Nanobody variants against a bacterial RNA 2',3'-cyclic phosphodiesterase

The starting design is a nanobody modelled against a bacterial RNA 2',3'-cyclic phosphodiesterase, which it meets with all three CDR loops and part of its framework. All structures and binding outcomes here come from computation, and none has been measured.

Target: MSLPCNPEGLRRLFLAVWPADAECRQLAELAANVAGRRRVRDANLHLTLVFLDATDAERLAAYETALAGLMVPTLVLILDRYGYWPRSRILWLGCSETPPALVDLVADLHRRLRGCGFSPEQRAFQAHVTLARNFPGPAPKQAPTASVHWPIEEVALVESLQGETGSYYRVVRSWPAGCSGG

Starting design: DVQLVESGGGLVQPGGSLRLSCAASGFTFSGYFMSWFRQAPGKEREFIGAISGGGGNTYYAVSEKGRFTISRDNSKNTLYLQMNSLRPEDTAVYYCAARLSWPYDPTMDEKGYWGQGTLVTVSS

Predicted starting complex, target first:
């Protein structure tokens, strides 16, 4: 008997940055080259910032209020290294150096959400894009043939849903990055 | 080797109280979102409520009238359901369930586990 992922009245939500078409194609190409059939579907490529998990309507309203006026920094992610988590069997692409602005954004998100009763996970933030699941490992020894330069355009509130072929995602709303300095 | 074992069910009079327990083993308990469901004879299994891995967030079905309280003790790997002011329509088999709280993607739907259930009978 399977467990319902989203019981009626509860939505499984997270905050993430989502690649534009150009970055998505680059990520998808890297995933195909190293993982073939085990790769994440193109539409599911993303970088999670905060996992809110089960969220009822009252909590959703509180989170949206807490995130009103969120200042999303202008920054470019440079995804330039593979990583592998053997326990979860996840192959991922990450940053050799995580931008301080991204770390600060996650800290700000946590601070705002704690203000309305959310209890963030204690685990340290690890910036990554999952490329493949059920990957036998190890991570490729060679660095990616080209790094992915991904300008952050918005933070999205996203619902995780379960379809017949696995998870899929729906954007609930977003907060645009601030004006670029050009 | 994942196990969820409910206990504390039994016969109780209307207006009475029961505390159900769900003992968990075979996984890191604090990493799991825990839920209670119930199923009355001839009815679909219905959601009662849930609690986040750290215990900071609790959720209750809209139909609940504040009679039930969910809690967990991560040091004892145990989930609880306190039921007060019980009515005959609360008669059901009560199940605990677990899913991964922090999925980072892909395994949410493949990590669900159910207990075997414990029977609660409310009759005069």
């Amino acid at each position: 008997m399977s467990l319902p992922c989203n019981p009626e009245g509860l939505r499984r939500l997270f905050l993430a940055v989502w690649p534009a078409d150009a970055e998505c194609r680059q990520l998808a190409e890297l995933a195909a080259n190293v993982a073939g059939r085990r790769r994440v579907r193109d539409a599911n490529l993303h970088l999670t910032l905060v996992f809110l998990d089960a969220t009822d309507a009252e909590r959703l309203a509180a989170y949206e209020t807490a995130l009103a006026g969120l200042m999303v920094p202008t920054l470019v992610l440079i995804l330039d290294r593979y990583g592998y988590w053997p326990r979860s069997r996840i192959l991922w692409l990450g940053c050799s150096e995580t931008p301080p602005a991204l770390v600060d954004l996650v800290a700000d998100l946590h601070r705002r959400l704690r203000g309305c009763g959310f209890s963030p996970e204690q685990r340290a933030f690890q910036a990554h894009v999952t490329l493949a699941r059920n990957f036998p490992g190890p991570a490729p020894k060679q660095a990616p043939t080209a790094s992915v330069h991904w300008p952050i355009e918005e933070v999205a509130l996203v619902e995780s849903l379960q379809g017949e072929t696995g998870s899929y995602y729906r954007v609930v709303r977003s907060w645009p990055a601030g004006c670029s300095g050009g | 080797d994942v196990q969820l074992v409910e206990s504390g069910g039994g016969l109780v009079q209307p207006g009475g109280s029961l505390r159900l327990s769900c003992a968990a083993s075979g996984f890191t308990f604090s990493g799991y979102f825990m839920s209670w469901f119930r199923q009355a004879p001839g009815k679909e299994r219905e959601f009662i409520g849930a609690i986040s891995g750290g215990g900071g967030n609790t959720y209750y079905a809209v139909s609940e009238k504040g009679r039930f309280t969910i809690s967990r003790d991560n040091s004892k790997n145990t989930l609880y359901l306190q039921m007060n002011s019980l009515r005959p329509e609360d008669t059901a088999v009560y199940y605990c369930a677990a899913r991964l709280s922090w999925p980072y993607d892909p395994t949410m739907d493949e990590k669900g586990y159910w207990g075997q259930g414990t029977l609660v009978t409310v009759s005069s």

Residues are numbered sequentially along each chain, without an antibody scheme. In the binder's CDR3, Arg99 and Asp105 form salt bridges with target Asp53 and Arg133, respectively. In CDR2, Tyr59 lies against target Leu10, Ala54 and Arg59. Phe33 of CDR1 also touches target Ala54, while framework aromatics cover the target's N-terminal stretch. Each candidate changes the binder's parent sequence, meaning the best design so far.

What happens with isoleucine in place of Leu100 and arginine in place of Ser101? In CDR3, the Leu100 backbone hydrogen-bonds to target Arg12, and Ser101 grazes target Phe51 and Asp53.

Result: The candidate comes out far behind in the prediction, with no reliable pose. Arginine may be too large for the serine's space.

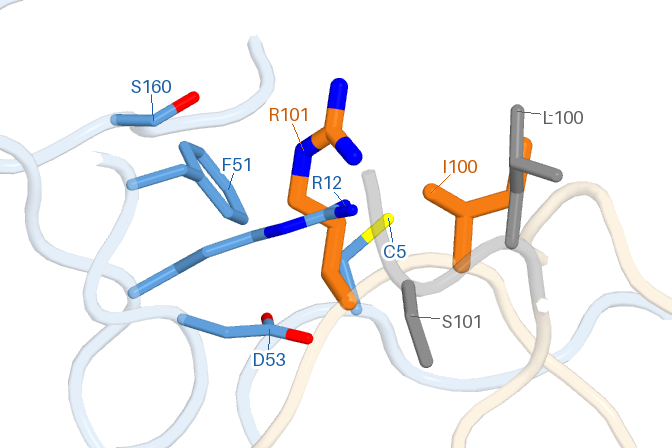
Ile100 and Arg101 overlaid on the parent pose near target Arg12, Phe51 and Asp53, with old side chains gray, new ones orange and target residues blue. Dashes in these pictures mark polar contacts in a single prediction; only those that persist from model to model count as bonds in the text.

What about histidine in place of Ser101, glutamate in place of Asp109 and alanine in place of Gly112? Within CDR3, Ser101 brushes target Phe51 and Asp53, Asp109 hydrogen-bonds to target Gln162, and Gly112 has no lasting contact.

Result: This set also lands far behind in the prediction. It cannot be placed confidently, so contacts do not reveal the cause.

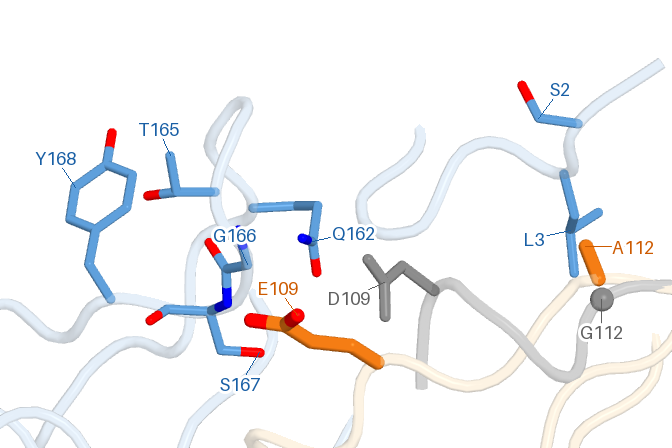
Glu109 and Ala112 overlaid on the parent pose, with target Leu3, Gln162 and Ser167.

How does CDR3 take asparagine in place of Arg99, glutamate in place of Trp102 and tryptophan in place of Pro103? Arg99 pairs with target Asp53 near the like-charged target Arg12, Trp102 rests on target Arg123, and Pro103 skims target Phe51.

Result: The prediction puts it far behind, without a settled pose. Losing the salt bridge or proline's rigidity could contribute.

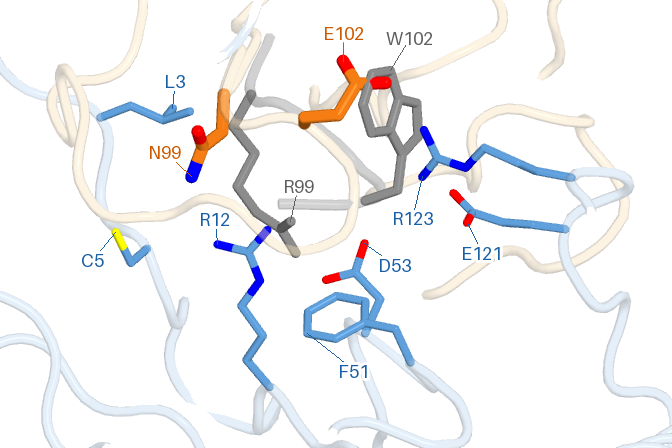
Asn99 and Glu102 overlaid on the parent pose, with target Arg12, Asp53 and Arg123.

What follows from threonine in place of Gly56 and tryptophan in place of Thr58? In CDR2, Gly56 lightly touches target Gly117 and Ser119, and Thr58 makes a backbone hydrogen bond to target Arg59.

Result: The pair comes out far behind in the prediction, its placement uncertain. Added bulk might disturb that backbone bond.

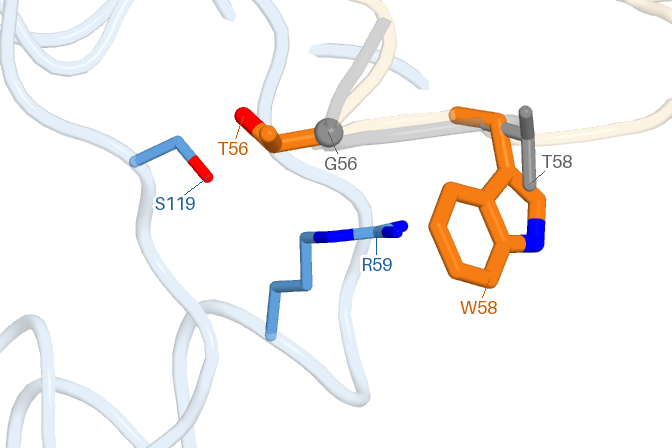
Thr56 and Trp58 overlaid on the parent pose, with target Arg59 and Ser119.

What about serine in place of Gly54 in CDR2 and tyrosine in place of Gly112 in CDR3? Neither glycine touches the target consistently.

Result: This candidate comes out far ahead in the prediction and becomes the parent sequence. Ser54 hydrogen-bonds to target Glu121 through backbone and side chain. Tyr112 lies against target Pro7 and Glu8, hydrogen-bonding to the latter. The pose shifts, bringing binder Phe33 and Phe47 onto target Glu8 and breaking binder Tyr104's bond to target Arg123. Both new hydroxyls find carboxylate partners, so either change or both may help.

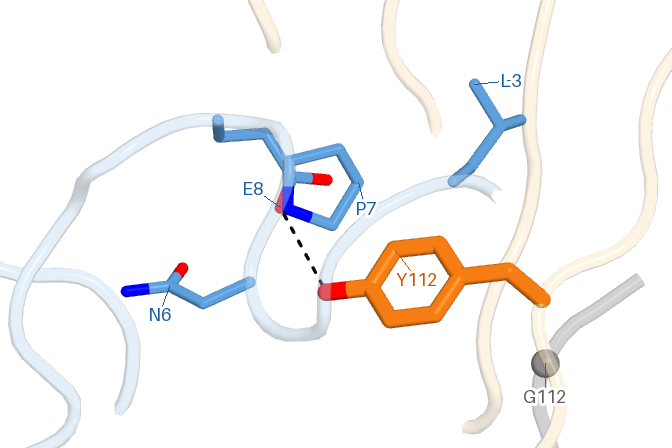
Tyrosine in place of Gly112, with target Pro7 and Glu8.

How does CDR3 fare with tyrosine in place of Thr107 and leucine in place of Tyr112? Thr107 grazes target Ser167, while Tyr112 engages target Pro7 and Glu8.

Result: It falls far behind in the prediction. In a shifted pose, Tyr107 meets target Arg133 and Tyr169, but Leu112 only brushes target Ser2. The new packing may not repay the lost ring and hydrogen bond.

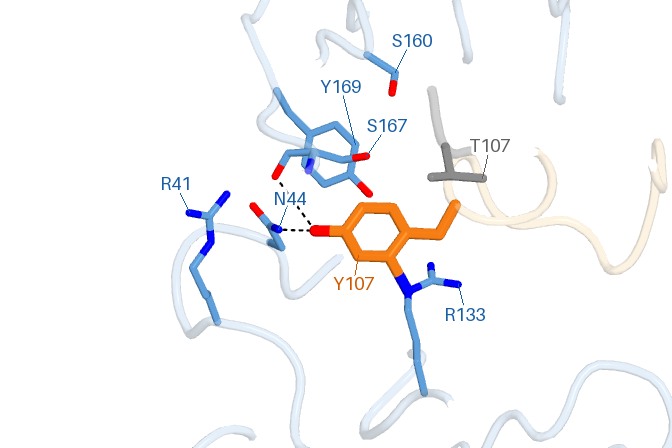
Tyrosine in place of Thr107, with target Arg133, Ser167 and Tyr169.

What happens with asparagine in place of Tyr59 and phenylalanine in place of Tyr112? Besides packing, Tyr59 hydrogen-bonds to the backbone of target Ala54, and Tyr112 to target Glu8.

Result: In the prediction this pair is far behind, lacking a dependable pose. Asparagine has no ring and phenylalanine no hydroxyl, and either loss could matter.

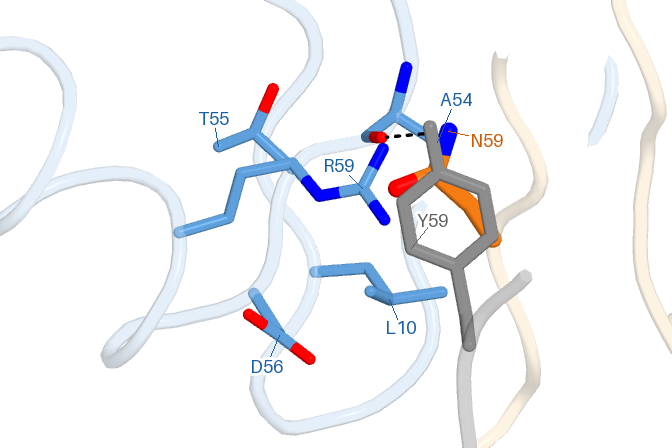
Asparagine in place of Tyr59, with target Leu10, Ala54 and Arg59.

What about tyrosine in place of Pro103 and lysine in place of Pro106? Pro103 skims target Phe51 and Arg123. Pro106 nestles among target Phe14, His46, Phe51 and Tyr169, its backbone hydrogen-bonding to that tyrosine.

Result: The candidate comes out far behind in the prediction, and no trustworthy pose emerges. Charged lysine probably suits this aromatic patch poorly, and removing both prolines may loosen CDR3.

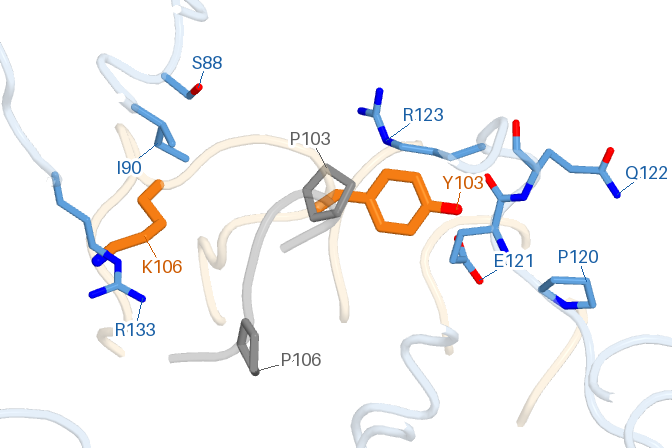
Tyr103 and Lys106 overlaid on the parent pose, with target Glu121, Arg123 and Arg133.

What comes of tyrosine in place of Ser52, leucine in place of Asn57 and asparagine in place of Asp109? In CDR2, Ser52 grazes target Glu121 and Asn57 hydrogen-bonds to the backbone of target Ser119. Asp109 now only brushes target Gln162 and Ser167.

Result: The prediction leaves this set far behind, with its pose in doubt. Leucine's side chain cannot make asparagine's hydrogen bond, which is one possible cause.

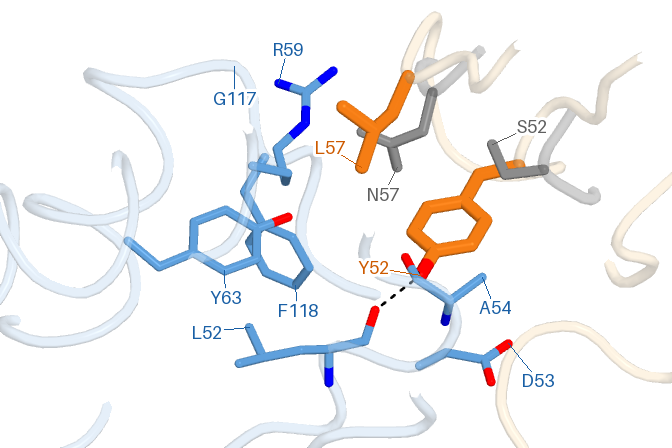
Tyr52 and Leu57 of the binder, with target Asp53, Arg59 and Phe118.

What if leucine in place of Asn57 accompanies arginine in place of Tyr112? The old residues hydrogen-bond to target Ser119 and Glu8, respectively.

Result: Again the candidate is far behind in the prediction, with no clear placement. Arginine could in principle pair with target Glu8, but apparently does not offset what the two changes remove.

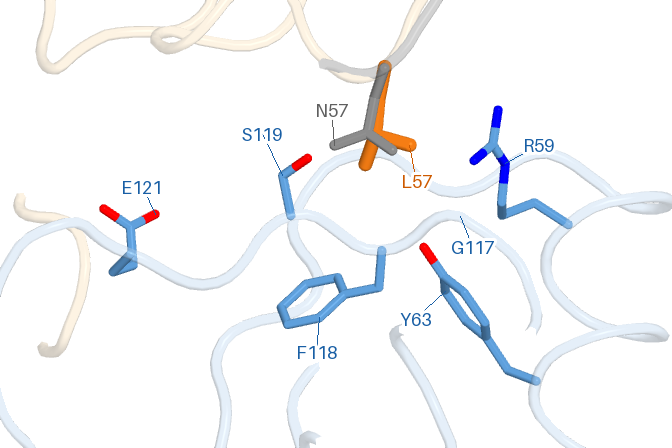
Leucine in place of Asn57, with target Arg59, Phe118 and Ser119.

How about arginine in place of Ser52 and glutamine in place of Trp102? In this parent sequence they make only glancing contact, with target Glu121 and Phe51 respectively.

Result: The pair comes out far behind in the prediction. Arg52 hydrogen-bonds to the backbone of target Leu52 and leans on target Phe118, while Gln102 skims target Phe51 and Arg123. Binder Ser54 and Asn57 lose their bonds to target Glu121 and Ser119, suggesting that the long arginine displaces its CDR2 neighbours.

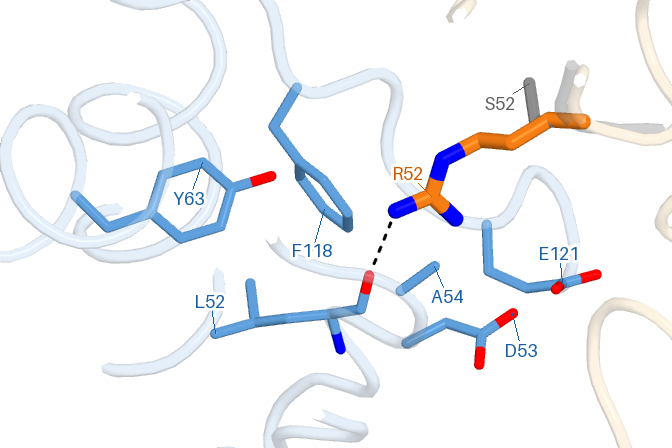
Arginine in place of Ser52, with target Leu52, Phe118 and Glu121.

What happens with leucine in place of Phe33, tyrosine in place of Gly56 and proline in place of Trp102? Phe33 rests on target Glu8 and Ala54, Gly56 grazes target Ser119, and Trp102 brushes target Phe51.

Result: This combination ends far behind in the prediction, without a reliable pose. Reduced CDR1 packing or a proline-constrained CDR3 could be responsible.

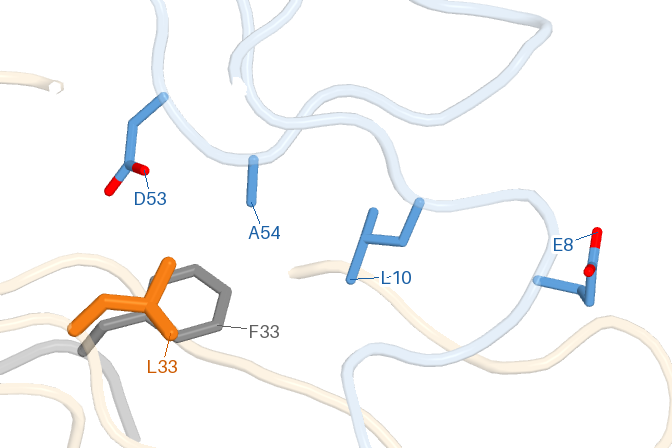
Leucine in place of Phe33, with target Glu8 and Ala54.

What about histidine in place of Ser54, glutamate in place of Tyr59 and asparagine in place of Pro106? Ser54 bonds to target Glu121, Tyr59 covers target Leu10, Ala54 and Arg59, and Pro106 occupies the target's aromatic patch.

Result: It comes out far behind in the prediction and cannot be placed with confidence. Polar replacements plausibly suit the packing sites poorly, though no single change can be blamed.

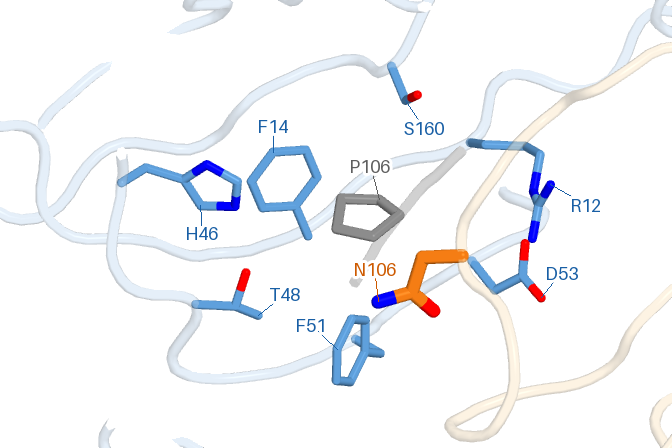
Asn106 overlaid on the parent pose, with target Phe14, His46 and Phe51.

What follows from leucine in place of Ser52, leucine in place of Gly56 and asparagine in place of Tyr104? The first two old residues graze target Glu121 and Ser119. Tyr104, in CDR3, lies against target Trp85, Ser88 and Ile90, with a backbone hydrogen bond to target His128.

Result: The candidate comes out about level in the prediction, and the parent sequence stays. Leu52 meets target Asp53 and Glu121, and Leu56 meets target Ser119. Asn104 touches target Trp85 and His128 and keeps the backbone bond. Extra CDR2 packing may balance the lost ring, or each change may matter little.

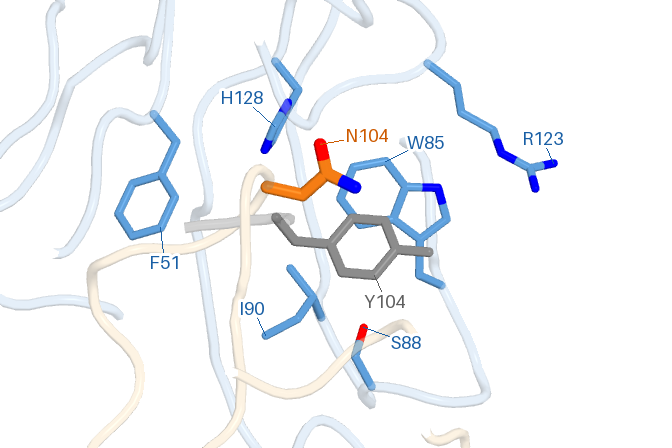
Asparagine in place of Tyr104, with target Trp85, Ile90 and His128.

How does CDR3 take arginine in place of Leu100, leucine in place of Tyr104 and glycine in place of Thr107? Leu100 and Thr107 lightly touch target Arg12 and Ser167, respectively, and Tyr104 contacts target Trp85, Ser88, Ile90 and His128.

Result: The set comes out ahead in the prediction, and all three changes carry forward. The Gly107 backbone hydrogen-bonds to target Ser167 and Tyr169, while binder Met108 loses its bond to that serine. Leu104 retains target Trp85 and His128 as partners, and Arg100 merely grazes target Arg12. Glycine may let the backbone approach more closely, though its effect is not isolated.

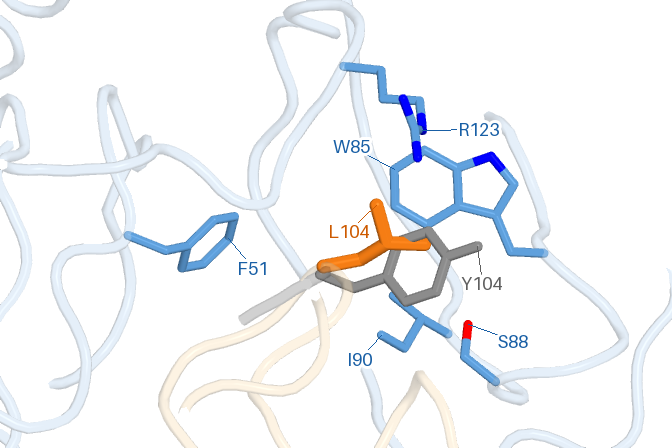
Leucine in place of Tyr104, with target Trp85, Ser88 and Ile90.

What about aspartate in place of Trp102 and tyrosine in place of Leu104? Trp102 now sits against target Arg12, Leu13, Phe14, Phe51, Asp53 and Ser160, while Leu104 touches target Trp85 and bonds to target His128.

Result: The prediction puts this candidate ahead, and both changes are kept. Asp102 only skims target Phe51. Tyr104 contacts target Trp85, Gln126 and His128, keeps its backbone bond and adds a hydrogen bond to the backbone of target Ala124. Binder Ser101 gains a bond to target Asp53 and binder Pro103 settles on target Phe51 and Glu121, although binder Pro106 loses packing against target His46 and Tyr169. Removing the bulky indole may let the loop reseat, or tyrosine's reach may supply the gain.

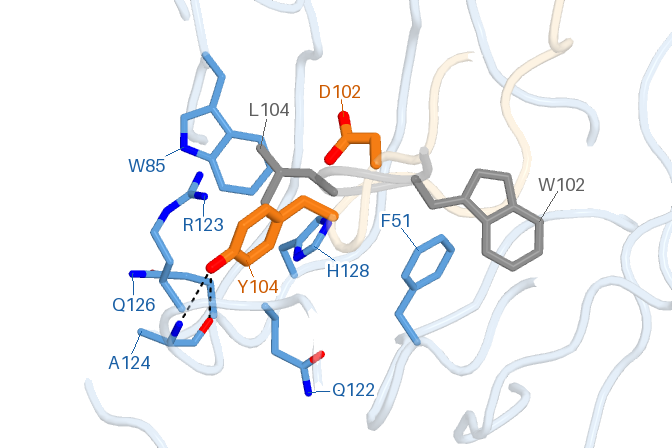
Asp102 and Tyr104 of the binder, with target Phe51, Trp85, Ala124 and His128.

That candidate is the best overall, far ahead of the start in the prediction and with a confidently modelled interface. It differs from the start by Ser54, Arg100, Asp102, Gly107 and Tyr112.

Final design: DVQLVESGGGLVQPGGSLRLSCAASGFTFSGYFMSWFRQAPGKEREFIGAISGSGGNTYYAVSEKGRFTISRDNSKNTLYLQMNSLRPEDTAVYYCAARRSDPYDPGMDEKYYWGQGTLVTVSS

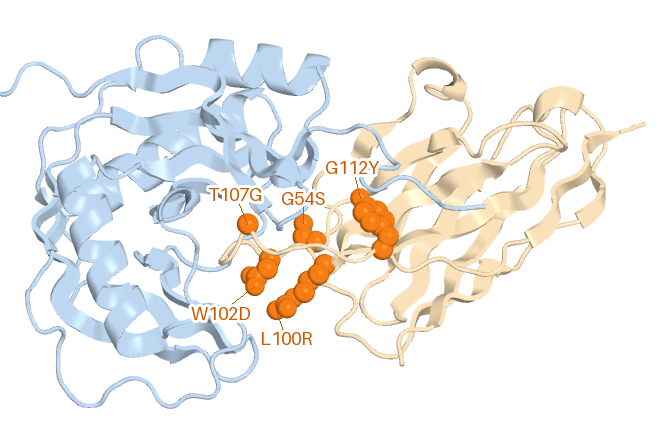
The whole final complex, target pale blue and binder pale orange, with side chains that differ from the start as orange spheres.

What does this target want from a binder? The predictions favor hydroxyls facing its glutamates: Ser54 at target Glu121, and Tyr112 at target Glu8, which binder Phe33, Phe37 and Phe47 also surround. In CDR2 they favor an aromatic Tyr59 over target Leu10 and Ala54, and a polar Asn57 bonding to target Arg59 and Ser119.

In CDR3 they favor charge pairs, with Arg99, Asp105 and Glu110 meeting target Asp53, Arg133 and Arg12, respectively. They also favor a small Ser101, prolines at 103 and 106 against target Phe51, and a closely approaching backbone at Gly107. Binder position 104 keeps its backbone bond with tyrosine, leucine or asparagine, and position 102 need not be large.

The predictions argue against large side chains at binder position 101, arginine at 52, leucine at 57, and replacing Tyr59, Pro106 or Tyr112. Because every candidate combines changes, these preferences for single positions remain inferences.